Researcher: The target is ATP synthase subunit delta, from a candidate division TM6 bacterium; in ATP synthases, this subunit helps connect the catalytic head to the membrane part.
Target sequence: MNGKDKLAGKYAQAFVNLYAEKITEEQFFNIMQAHDILSEDNDILLLLEFPFVKEDKKKFIDKFLKKFSLIKEFSGLLNMLIDSHRIVLFVEILEFILWEFQDHTKKIYFDIAASDELSKSEIEIIKRFLMKLSNSDIIYKYSIDKKLIAGLRALSSNFLWQYSVSAKLQKVKRALLEGSL
Starting binder, a minibinder of 93 residues: MLKEELRILGRRLIRYMYAFLDNPDDIESEEAEEFIENYNKLINEYIKLFIKIFFDGDDSEEDLEKLEELVEKSDKFEEKFDIDEFIERYKKR

In silico complex, binder last:
């Protein structure tokens, strides 16, 4: 782990320790979306290093947080990064916050994709399967990907569970198909 | 289109900022003081326009006119100060 990763991790750990109770599941996904957008194009972050007049800086930060649906507690973090000329770390800090939140709350994130739309009851079956497999509560995102060959995929943010889920998910897929037959 | 022109101008101003941050410590130079004063004026105008167009979603004809005027000011700024030559002069000190 290089020095920048270590520093970003410290910011993220501090943020989660202070504000975990304010990070809803909706905020978790807002943070994830912000991370994904800013990873592709961080020009708006670089603008934060401009020599702002103090009132314009506060207004810009407030608008920035509203745009990405981030809670106001991020403004303190942004101001610290601006003052230390470390604004580019913000993207990495968001990623580590997602990891720290999962560890702090003892939850595991799964990205669930299906080739065809699943009913609420089918999603609940998959959810309970993943909870039993991981022995953990889960946070999940669900999407449809018609390019899926296997018909159902679940990817964990925790690398350990990616390997164990693949083989066992085929059993859930077979159960769903046999129930249909 | 309006948001794309705003982004292009922003990247230009960011380039000026990074070139300026590598500037030598000679802040008493009249040329350096003029550079800083003019750059700060551009930034202040840009930030106000960025908030209005990008965050608030305003795209009035008045906003377009202000953006075009700001691009012209940035062109004159770059022409006056030749950013690459300015940096080379101060780095050689």
């Amino acid at each position: 782990m290089n020095g920048k990763d270590k520093l970003a991790g410290k910011y993220a750990q501090a943020f989660v320790n202070l504000y975990a109770e304010k990070i809803t599941e909706e905020q978790f996904f807002n943070i994830m979306q912000a991370h994904d957008i800013l990873s592709e194009d961080n020009d708006i972050l670089l603008l934060l290093e401009f020599p702002f007049v103090k009132e314009d800086k506060k207004k810009f930060i407030d608008k920035f947080l509203k745009k990405f649906s981030l809670i106001k507690e991020f403004s303190g973090l942004l101001n610290m990064l601006i003052d230390s000329h470390r604004i580019v770390l913000f993207v990495e800090i968001l990623e580590f916050i997602l990891w720290e939140f999962q560890d702090h709350t003892k939850k595991i994130y799964f990205d669930i994709a299906a080739s065809d739309e699943l009913s609420k009851s089918e999603i609940e079956i998959i959810k309970r399967f993943l909870m039993k497999l991981s022995n953990s509560d889960i946070i999940y995102k669900y999407s449809i990907d018609k390019k899926l060959i296997a018909g159902l995929r679940a990817l964990s943010s925790n690398f350990l569970w990616q390997y164990s889920v693949s083989a066992k998910l085929q059993k859930v897929k077979r159960a769903l198909l046999e129930g249909s037959l | 289109m309006l948001k794309e022109e705003l982004r292009i101008l922003g990247r230009r101003l960011i380039r000026y900022m990074y070139a300026f941050l590598d500037n030598p410590d000679d802040i008493e130079s009249e040329e350096a003081e003029e550079f800083i004063e003019n750059y700060n004026k551009l930034i202040n105008e840009y930030i106000k326009l960025f908030i209005k167009i990008f965050f608030d979603g305003d795209d009035s004809e008045e906003d377009l006119e202000k953006l075009e005027e700001l691009v012209e000011k940035s062109d004159k700024f770059e022409e006056k100060f030749d950013i690459d030559e300015f940096i080379e002069r101060y780095k050689k000190r």
Where on the target does the binder sit?

Modeller: On a mostly greasy patch formed by target helix residues such as I44, L47, F60 and F64, plus a loop with F50, F52 and V53. Charged residues rim it: D41, D43, E49 and D56 are acidic, K59, K63 and K67 basic. The binder covers it with helix 1 and helix 2. Structures and outcomes here are all computed; no assay has measured any of them.

Researcher: I'm planning to introduce Y46Q + K48Q, both on helix 2. What happens to binding?

Modeller: Predicted binding decreases, and by a lot, so the starting design remains the current lead. In it, the binder's Y46 packs against the target's L47 and F50, while K48 forms a salt bridge with the target's D56. The variant has no reliable predicted placement, so its new contacts are unknown. A plausible reason is that glutamine, being neutral, can't replace K48's charge pairing, but the two changes can't be separated.

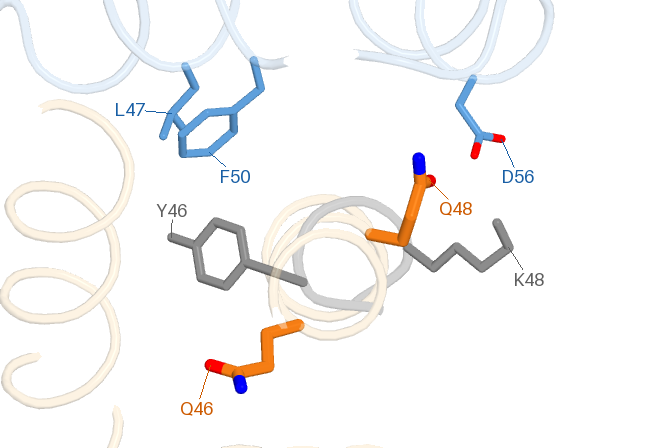
Y46Q + K48Q beside the target's L47, F50 and D56, with old side chains in gray, new ones in orange and the target in blue. Only one of the repeated predictions is pictured each time, with dashes for its possible hydrogen bonds; some don't hold up in repeat predictions, and the text doesn't count them.

Researcher: What's the verdict on N44S + K48N + F55L, again all on helix 2?

Modeller: Neutral. Predicted binding is about the same, and the changes aren't carried forward. N44 grazes the target's P51 and V53; S44 grazes D56 instead. K48's salt bridge with the target's D56 gives way to a hydrogen bond from N48 to K59. F55 packs on the target's I44, F60, K63, F64 and K67, whereas L55 keeps only F60 and F64 and adds a backbone hydrogen bond to K67. The whole pose shifts, so gains and losses may simply cancel.

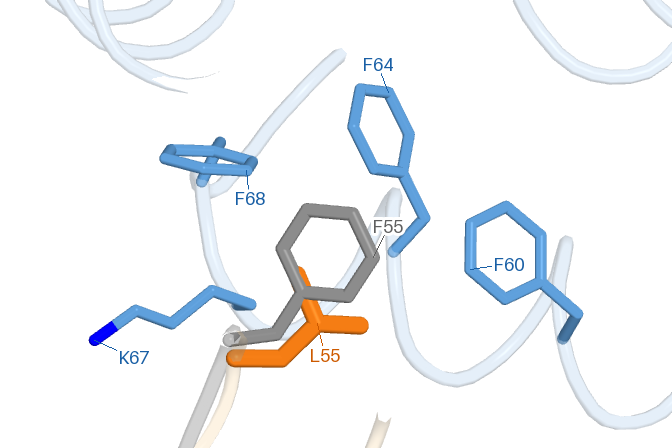
F55L beside the target's F60, F64, K67 and F68.

Researcher: Does the M17K + E65R variant still hold onto the target as well as before? M17 is on helix 1, E65 on helix 3.

Modeller: Yes, and even better, by prediction; both changes join the current lead. M17 packs on the target's E49 and F50, and K17 keeps both contacts. Residue 65 has no steady target contact before or after. Lysine's positive charge near the acidic E49 may help, though E65R's share is unknown.

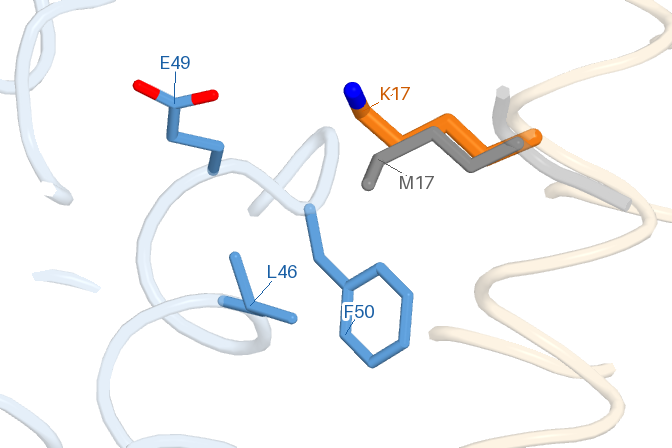
M17K beside the target's L46, E49 and F50.

Researcher: Suppose I51E + F55W were introduced into the binder's helix 2. What would happen to its binding?

Modeller: It would probably weaken severely, so the current lead stands. I51 packs on the target's K59, F60 and K63, and F55 covers I44, F60, K63, F64 and K67. The model can't settle the variant against the target. Glutamate could pair with a lysine here, but its charge may suit F60 poorly. Tryptophan's part is unresolved.

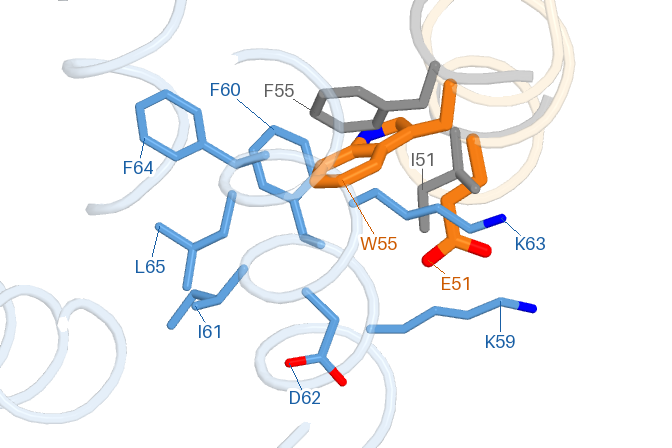
I51E + F55W beside the target's K59, F60, K63 and F64.

Researcher: Does F50Y + F54Q + F55L, on helix 2, make this binder a weaker binder of the target?

Modeller: No, a stronger one is predicted, and all three changes are carried forward. Y50 keeps F50's packing on the target's I44 and F60 but loses L47. F54 packed on I44 and K67; Q54 only brushes K67. L55 gives up I44 yet holds F60, K63, F64 and K67. Elsewhere, the binder's K17 now forms a salt bridge with the target's E49 and a hydrogen bond to the backbone of L46, while I14, I43 and Y46 lose contact with F50. K17's new polar contacts may outweigh the lost packing.

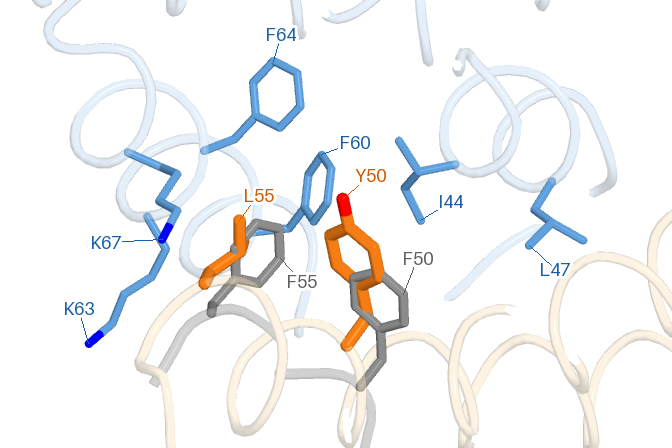
F50Y + F55L beside the target's I44, L47, F60, K63, F64 and K67.

Researcher: Would the I14F + N40Y + N44D variant hurt the binder's grip on the target? I14 is on helix 1, the others on helix 2.

Modeller: Yes, it would weaken predicted binding greatly, and the current lead is kept. I14 packs on the target's D43, L46 and L47; N40 lightly touches P51; N44 packs on V53 and hydrogen-bonds to its backbone. No dependable pose emerges for the variant. Phenylalanine may be too bulky for I14's place, but any of the three could be to blame.

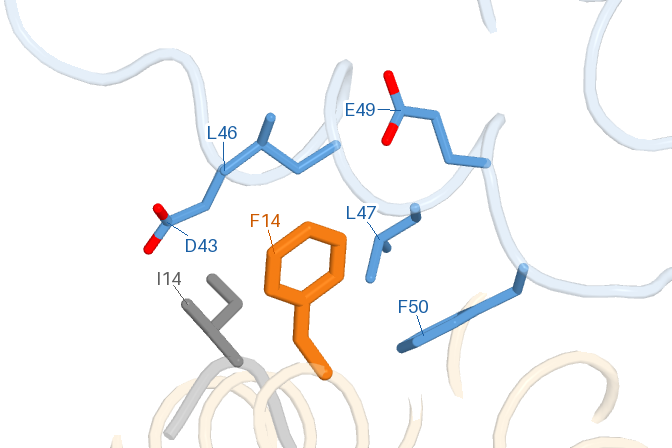
I14F beside the target's D43, L46, L47, E49 and F50.

Researcher: I'm planning to introduce R11N + F20A on helix 1 and I43V on helix 2. What happens to binding?

Modeller: Predicted binding decreases sharply; nothing is carried forward. R11 has a salt bridge with the target's D43, I43 packs on L47, and F20 has no steady target contact. Where the new side chains would sit is unclear. Neutral asparagine can't keep the salt bridge with D43, which may be part of the loss.

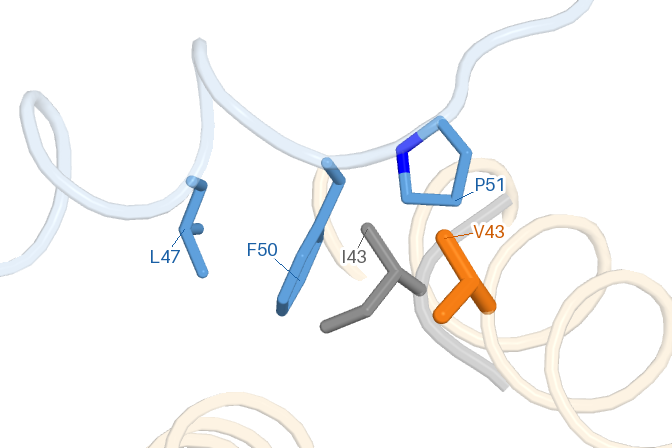
I43V beside the target's L47, F50 and P51.

Researcher: What's the verdict on R7P, on helix 1, with Y50N + L55K on helix 2?

Modeller: Unfavourable, with much weaker predicted binding, so the current lead holds. R7 only skims the target's D41, but Y50 packs on I44 and F60, and L55 on F60, K63, F64 and K67. The model offers no trustworthy arrangement for the replacements. K55 would bring positive charge towards K63 and K67, a likely source of repulsion, though the other changes may matter as much.

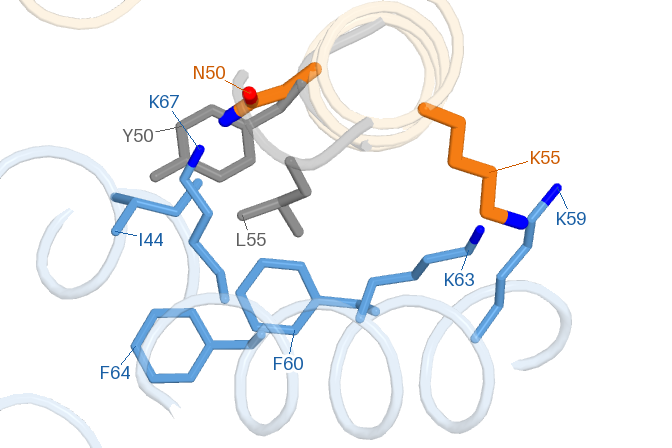
Y50N + L55K beside the target's I44, F60, K63, F64 and K67.

Researcher: Does the K17F + Y50R + I51L variant still hold onto the target as well as before? That's one change on helix 1 and two on helix 2.

Modeller: No, it's predicted to hold on far less well, and the current lead is unchanged. K17 pairs with the target's E49 and hydrogen-bonds to the backbone of L46; Y50 packs on I44 and F60; I51 packs on K59 and F60. The variant's own contacts can't be read with confidence. Phenylalanine has no charge to offer E49, one possible cause among three changes.

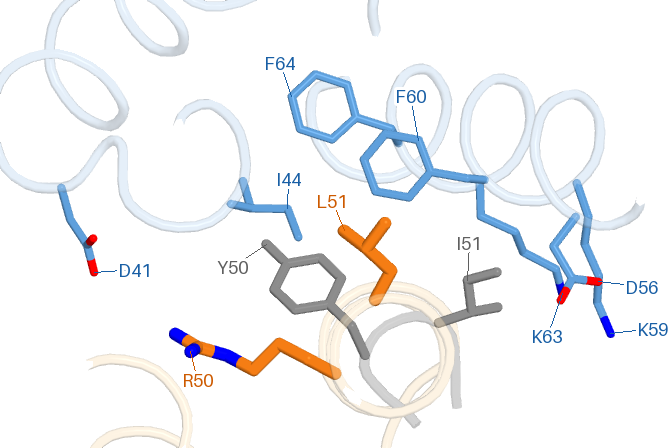
Y50R + I51L beside the target's I44, K59, F60 and K63.

Researcher: Suppose I14Y, on helix 1, and N40D + L55I, on helix 2, were introduced into the binder. What would happen to its binding?

Modeller: It would likely weaken markedly, and none of the changes is kept. I14 packs on the target's D43, L46 and L47; N40 barely reaches P51; L55 packs on F60, K63, F64 and K67. No firm pose replaces these. Tyrosine is much larger than isoleucine and may crowd L46 and L47, but L55I and N40D remain possible culprits.

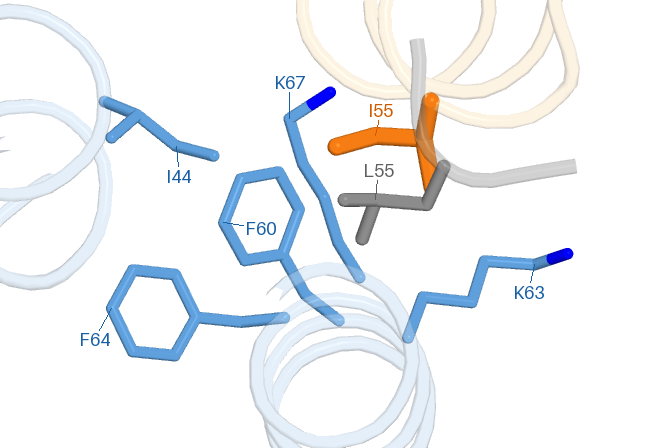
L55I beside the target's I44, F60, K63, F64 and K67.

Researcher: Does I43W + I47W, on helix 2, make this binder a weaker binder of the target?

Modeller: Yes, much weaker by prediction, so the current lead carries on. I43 packs on the target's L47, and I47 on L48. Neither tryptophan gets a believable position. Both are far larger than isoleucine, so overcrowding is a reasonable guess, but the pair doesn't show which one matters more.

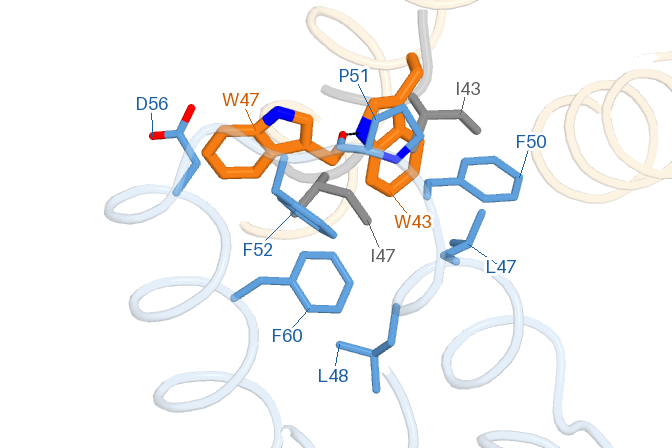
I43W + I47W beside the target's L47, L48, F50 and F52.

Researcher: Would the Y39L + N44S variant hurt the binder's grip on the target? Both are on helix 2.

Modeller: No, it would improve it, according to the prediction, and both changes enter the current lead. L39 still packs on the target's F50, as Y39 did. N44 packed on V53 and hydrogen-bonded to its backbone; S44 hydrogen-bonds to D56 instead. Around them, the binder's L13 gains L47, and I36 and N40 gain F52, while I36 leaves F50 and K17 loses its salt bridge with E49. The binder's K3 also no longer sits close to the target's K67, and that eased repulsion may contribute.

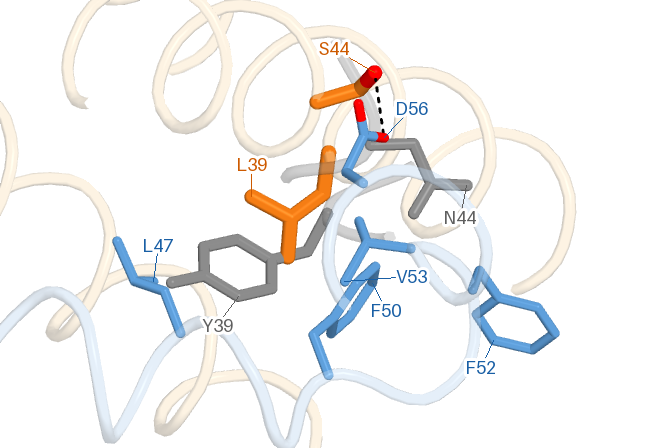
Y39L + N44S beside the target's L47, F50, F52, V53 and D56.

Researcher: I'm planning to introduce I36T + Y46W + Y50F on helix 2. What happens to binding?

Modeller: Predicted binding decreases heavily, and the current lead stays. I36 packs on the target's F52, Y46 on I44 and L47, and Y50 on I44 and F60. The variant yields no pose worth interpreting. Threonine is more polar than isoleucine and may suit F52 less well. Phenylalanine did occupy position 50 in the starting design, but in different surroundings, so it can't be cleared.

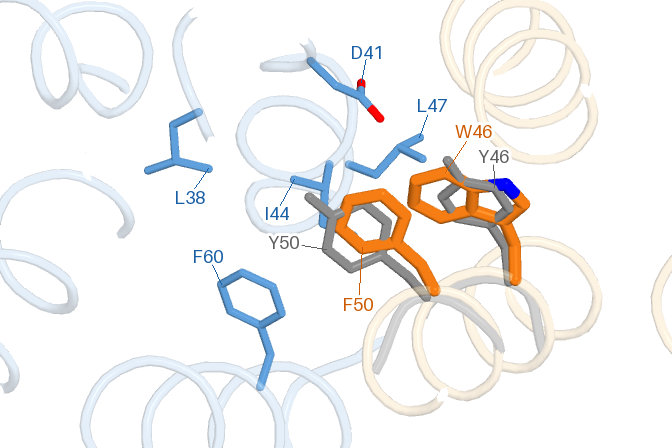
Y46W + Y50F beside the target's L38, D41, I44, L47 and F60.

Researcher: What's the verdict on R11F, on helix 1, with S44E, on helix 2?

Modeller: Unfavourable, with far weaker predicted binding; neither change is adopted. R11 forms a salt bridge with the target's D43, and S44 a hydrogen bond to D56. What replaces them isn't resolved. Charge is the probable problem: phenylalanine can't pair with D43, and glutamate would set a negative charge near the negative D56. The shares of the two can't be told apart.

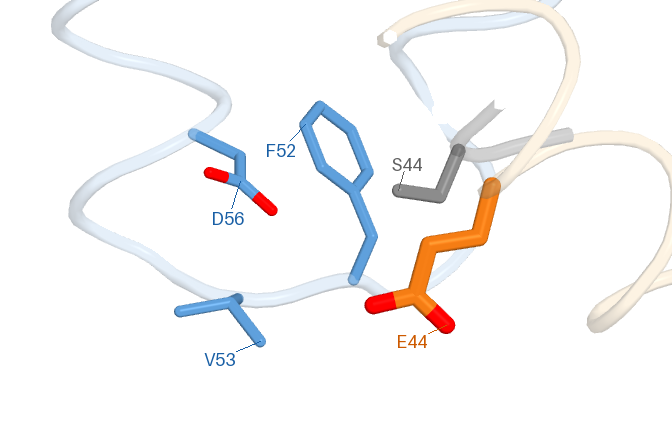
S44E beside the target's F52, V53 and D56.

Researcher: Does the I14V + K48N + D56E variant still hold onto the target as well as before? I14 is on helix 1; K48 and the binder's own D56 are on helix 2.

Modeller: Yes, and even better in the prediction, so all three changes are carried forward. V14 keeps I14's packing on the target's D43, L46 and L47. The binder's E56 keeps the salt bridge that its D56 made with the target's K63. K48 merely grazed the target's D56, whereas N48 hydrogen-bonds to both D56 and K59. Those new bonds may explain the gain, although N40 loses its packing on F50.

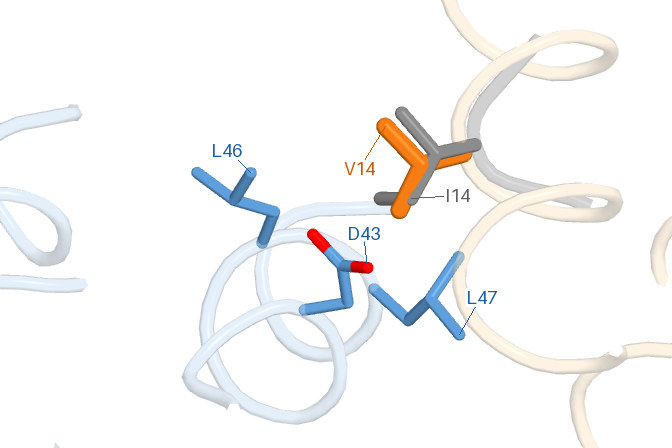
I14V beside the target's D43, L46 and L47.

Researcher: Suppose Y18L, on helix 1, and I47D + N48Q, on helix 2, were introduced into the binder. What would happen to its binding?

Modeller: It would probably weaken dramatically, leaving the current lead in place. Y18 hardly meets the target's L46, but I47 packs on L48, V53 and D56, and N48 hydrogen-bonds to D56 and K59. The variant's interface can't be modelled with confidence. Aspartate at 47 would put a negative charge near the target's D56, a likely fault, though N48Q may also cost something.

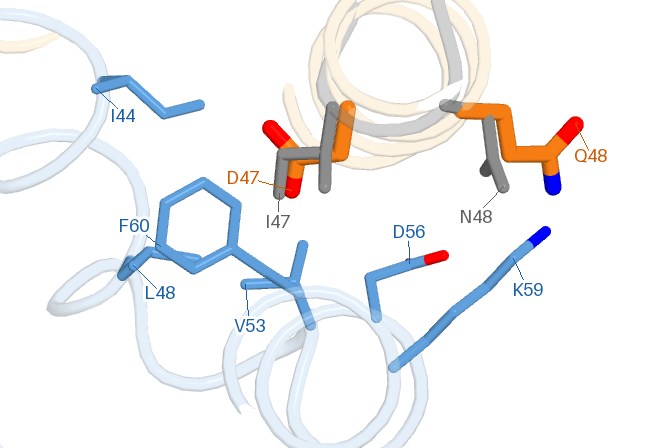
I47D + N48Q beside the target's L48, V53, D56 and K59.

Researcher: Does Y46V + L55M, on helix 2, make this binder a weaker binder of the target?

Modeller: Yes, considerably weaker by prediction, and neither change is kept. Y46 packs on the target's I44 and L47, and L55 on F60, K63, F64 and K67. Again, no secure placement is available for comparison. Valine is smaller than tyrosine and lacks its ring, so it may cover I44 and L47 less fully. L55M's effect can't be separated.

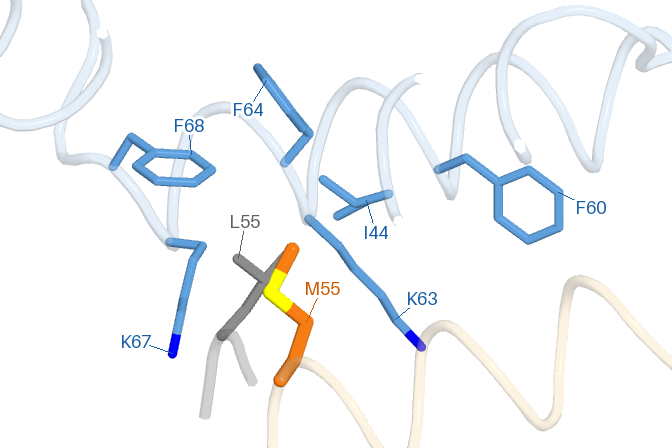
L55M beside the target's I44, F60, K63, F64 and K67.

Researcher: Which design is the best overall, then?

Modeller: The one that took in I14V + K48N + D56E on top of the earlier gains. Its predicted binding is far better than the starting design's, with a confident predicted interface.
Final sequence: MLKEELRILGRRLVRYKYAFLDNPDDIESEEAEEFIENLNKLISEYINLYIKIQLEGDDSEEDLRKLEELVEKSDKFEEKFDIDEFIERYKKR

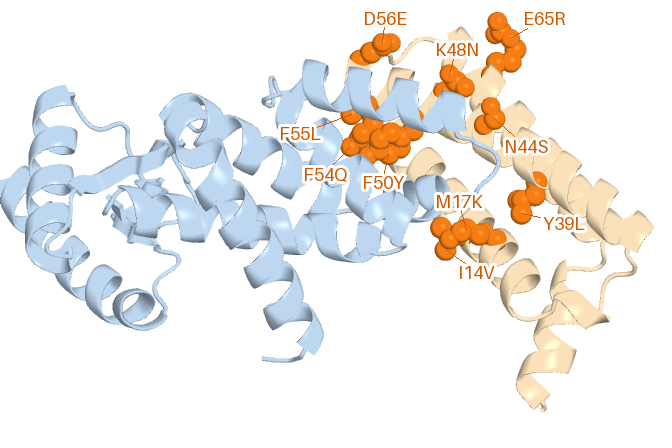
The whole final complex, with the target in pale blue, the binder in pale orange and the side chains that differ from the start as orange spheres.

Researcher: What does this target want from a binder?

Modeller: The predictions favor greasy side chains of the right size at the centre and matched charges at the rim. Every variant combined changes, so these are leanings, not proofs.

On helix 1, they favor valine or isoleucine at 14, against the target's L46 and L47; phenylalanine and tyrosine appear only in losing sets. Arginine at 11 suits D43, and lysine at 17 can reach the backbone of L46 and sits near the acidic E49.

On helix 2, leucine at 39 packs on F50, and isoleucine at 43, 47 and 51 serves the greasy surface. Tyrosine at 46 covers I44 and L47, and every replacement tried there came in a losing set. Tyrosine at 50 packs on I44 and F60. Leucine at 55 suits F60 and F64; lysine, isoleucine, methionine and tryptophan there all came with losses.

Among the polar positions, serine at 44 and asparagine at 48 can hydrogen-bond to the target's D56, and an acid at 56 pairs with K63. What to avoid, on this evidence, is acidic side chains facing the target's D56, extra positive charge beside K63 and K67, and bulky aromatics in places that isoleucine fills.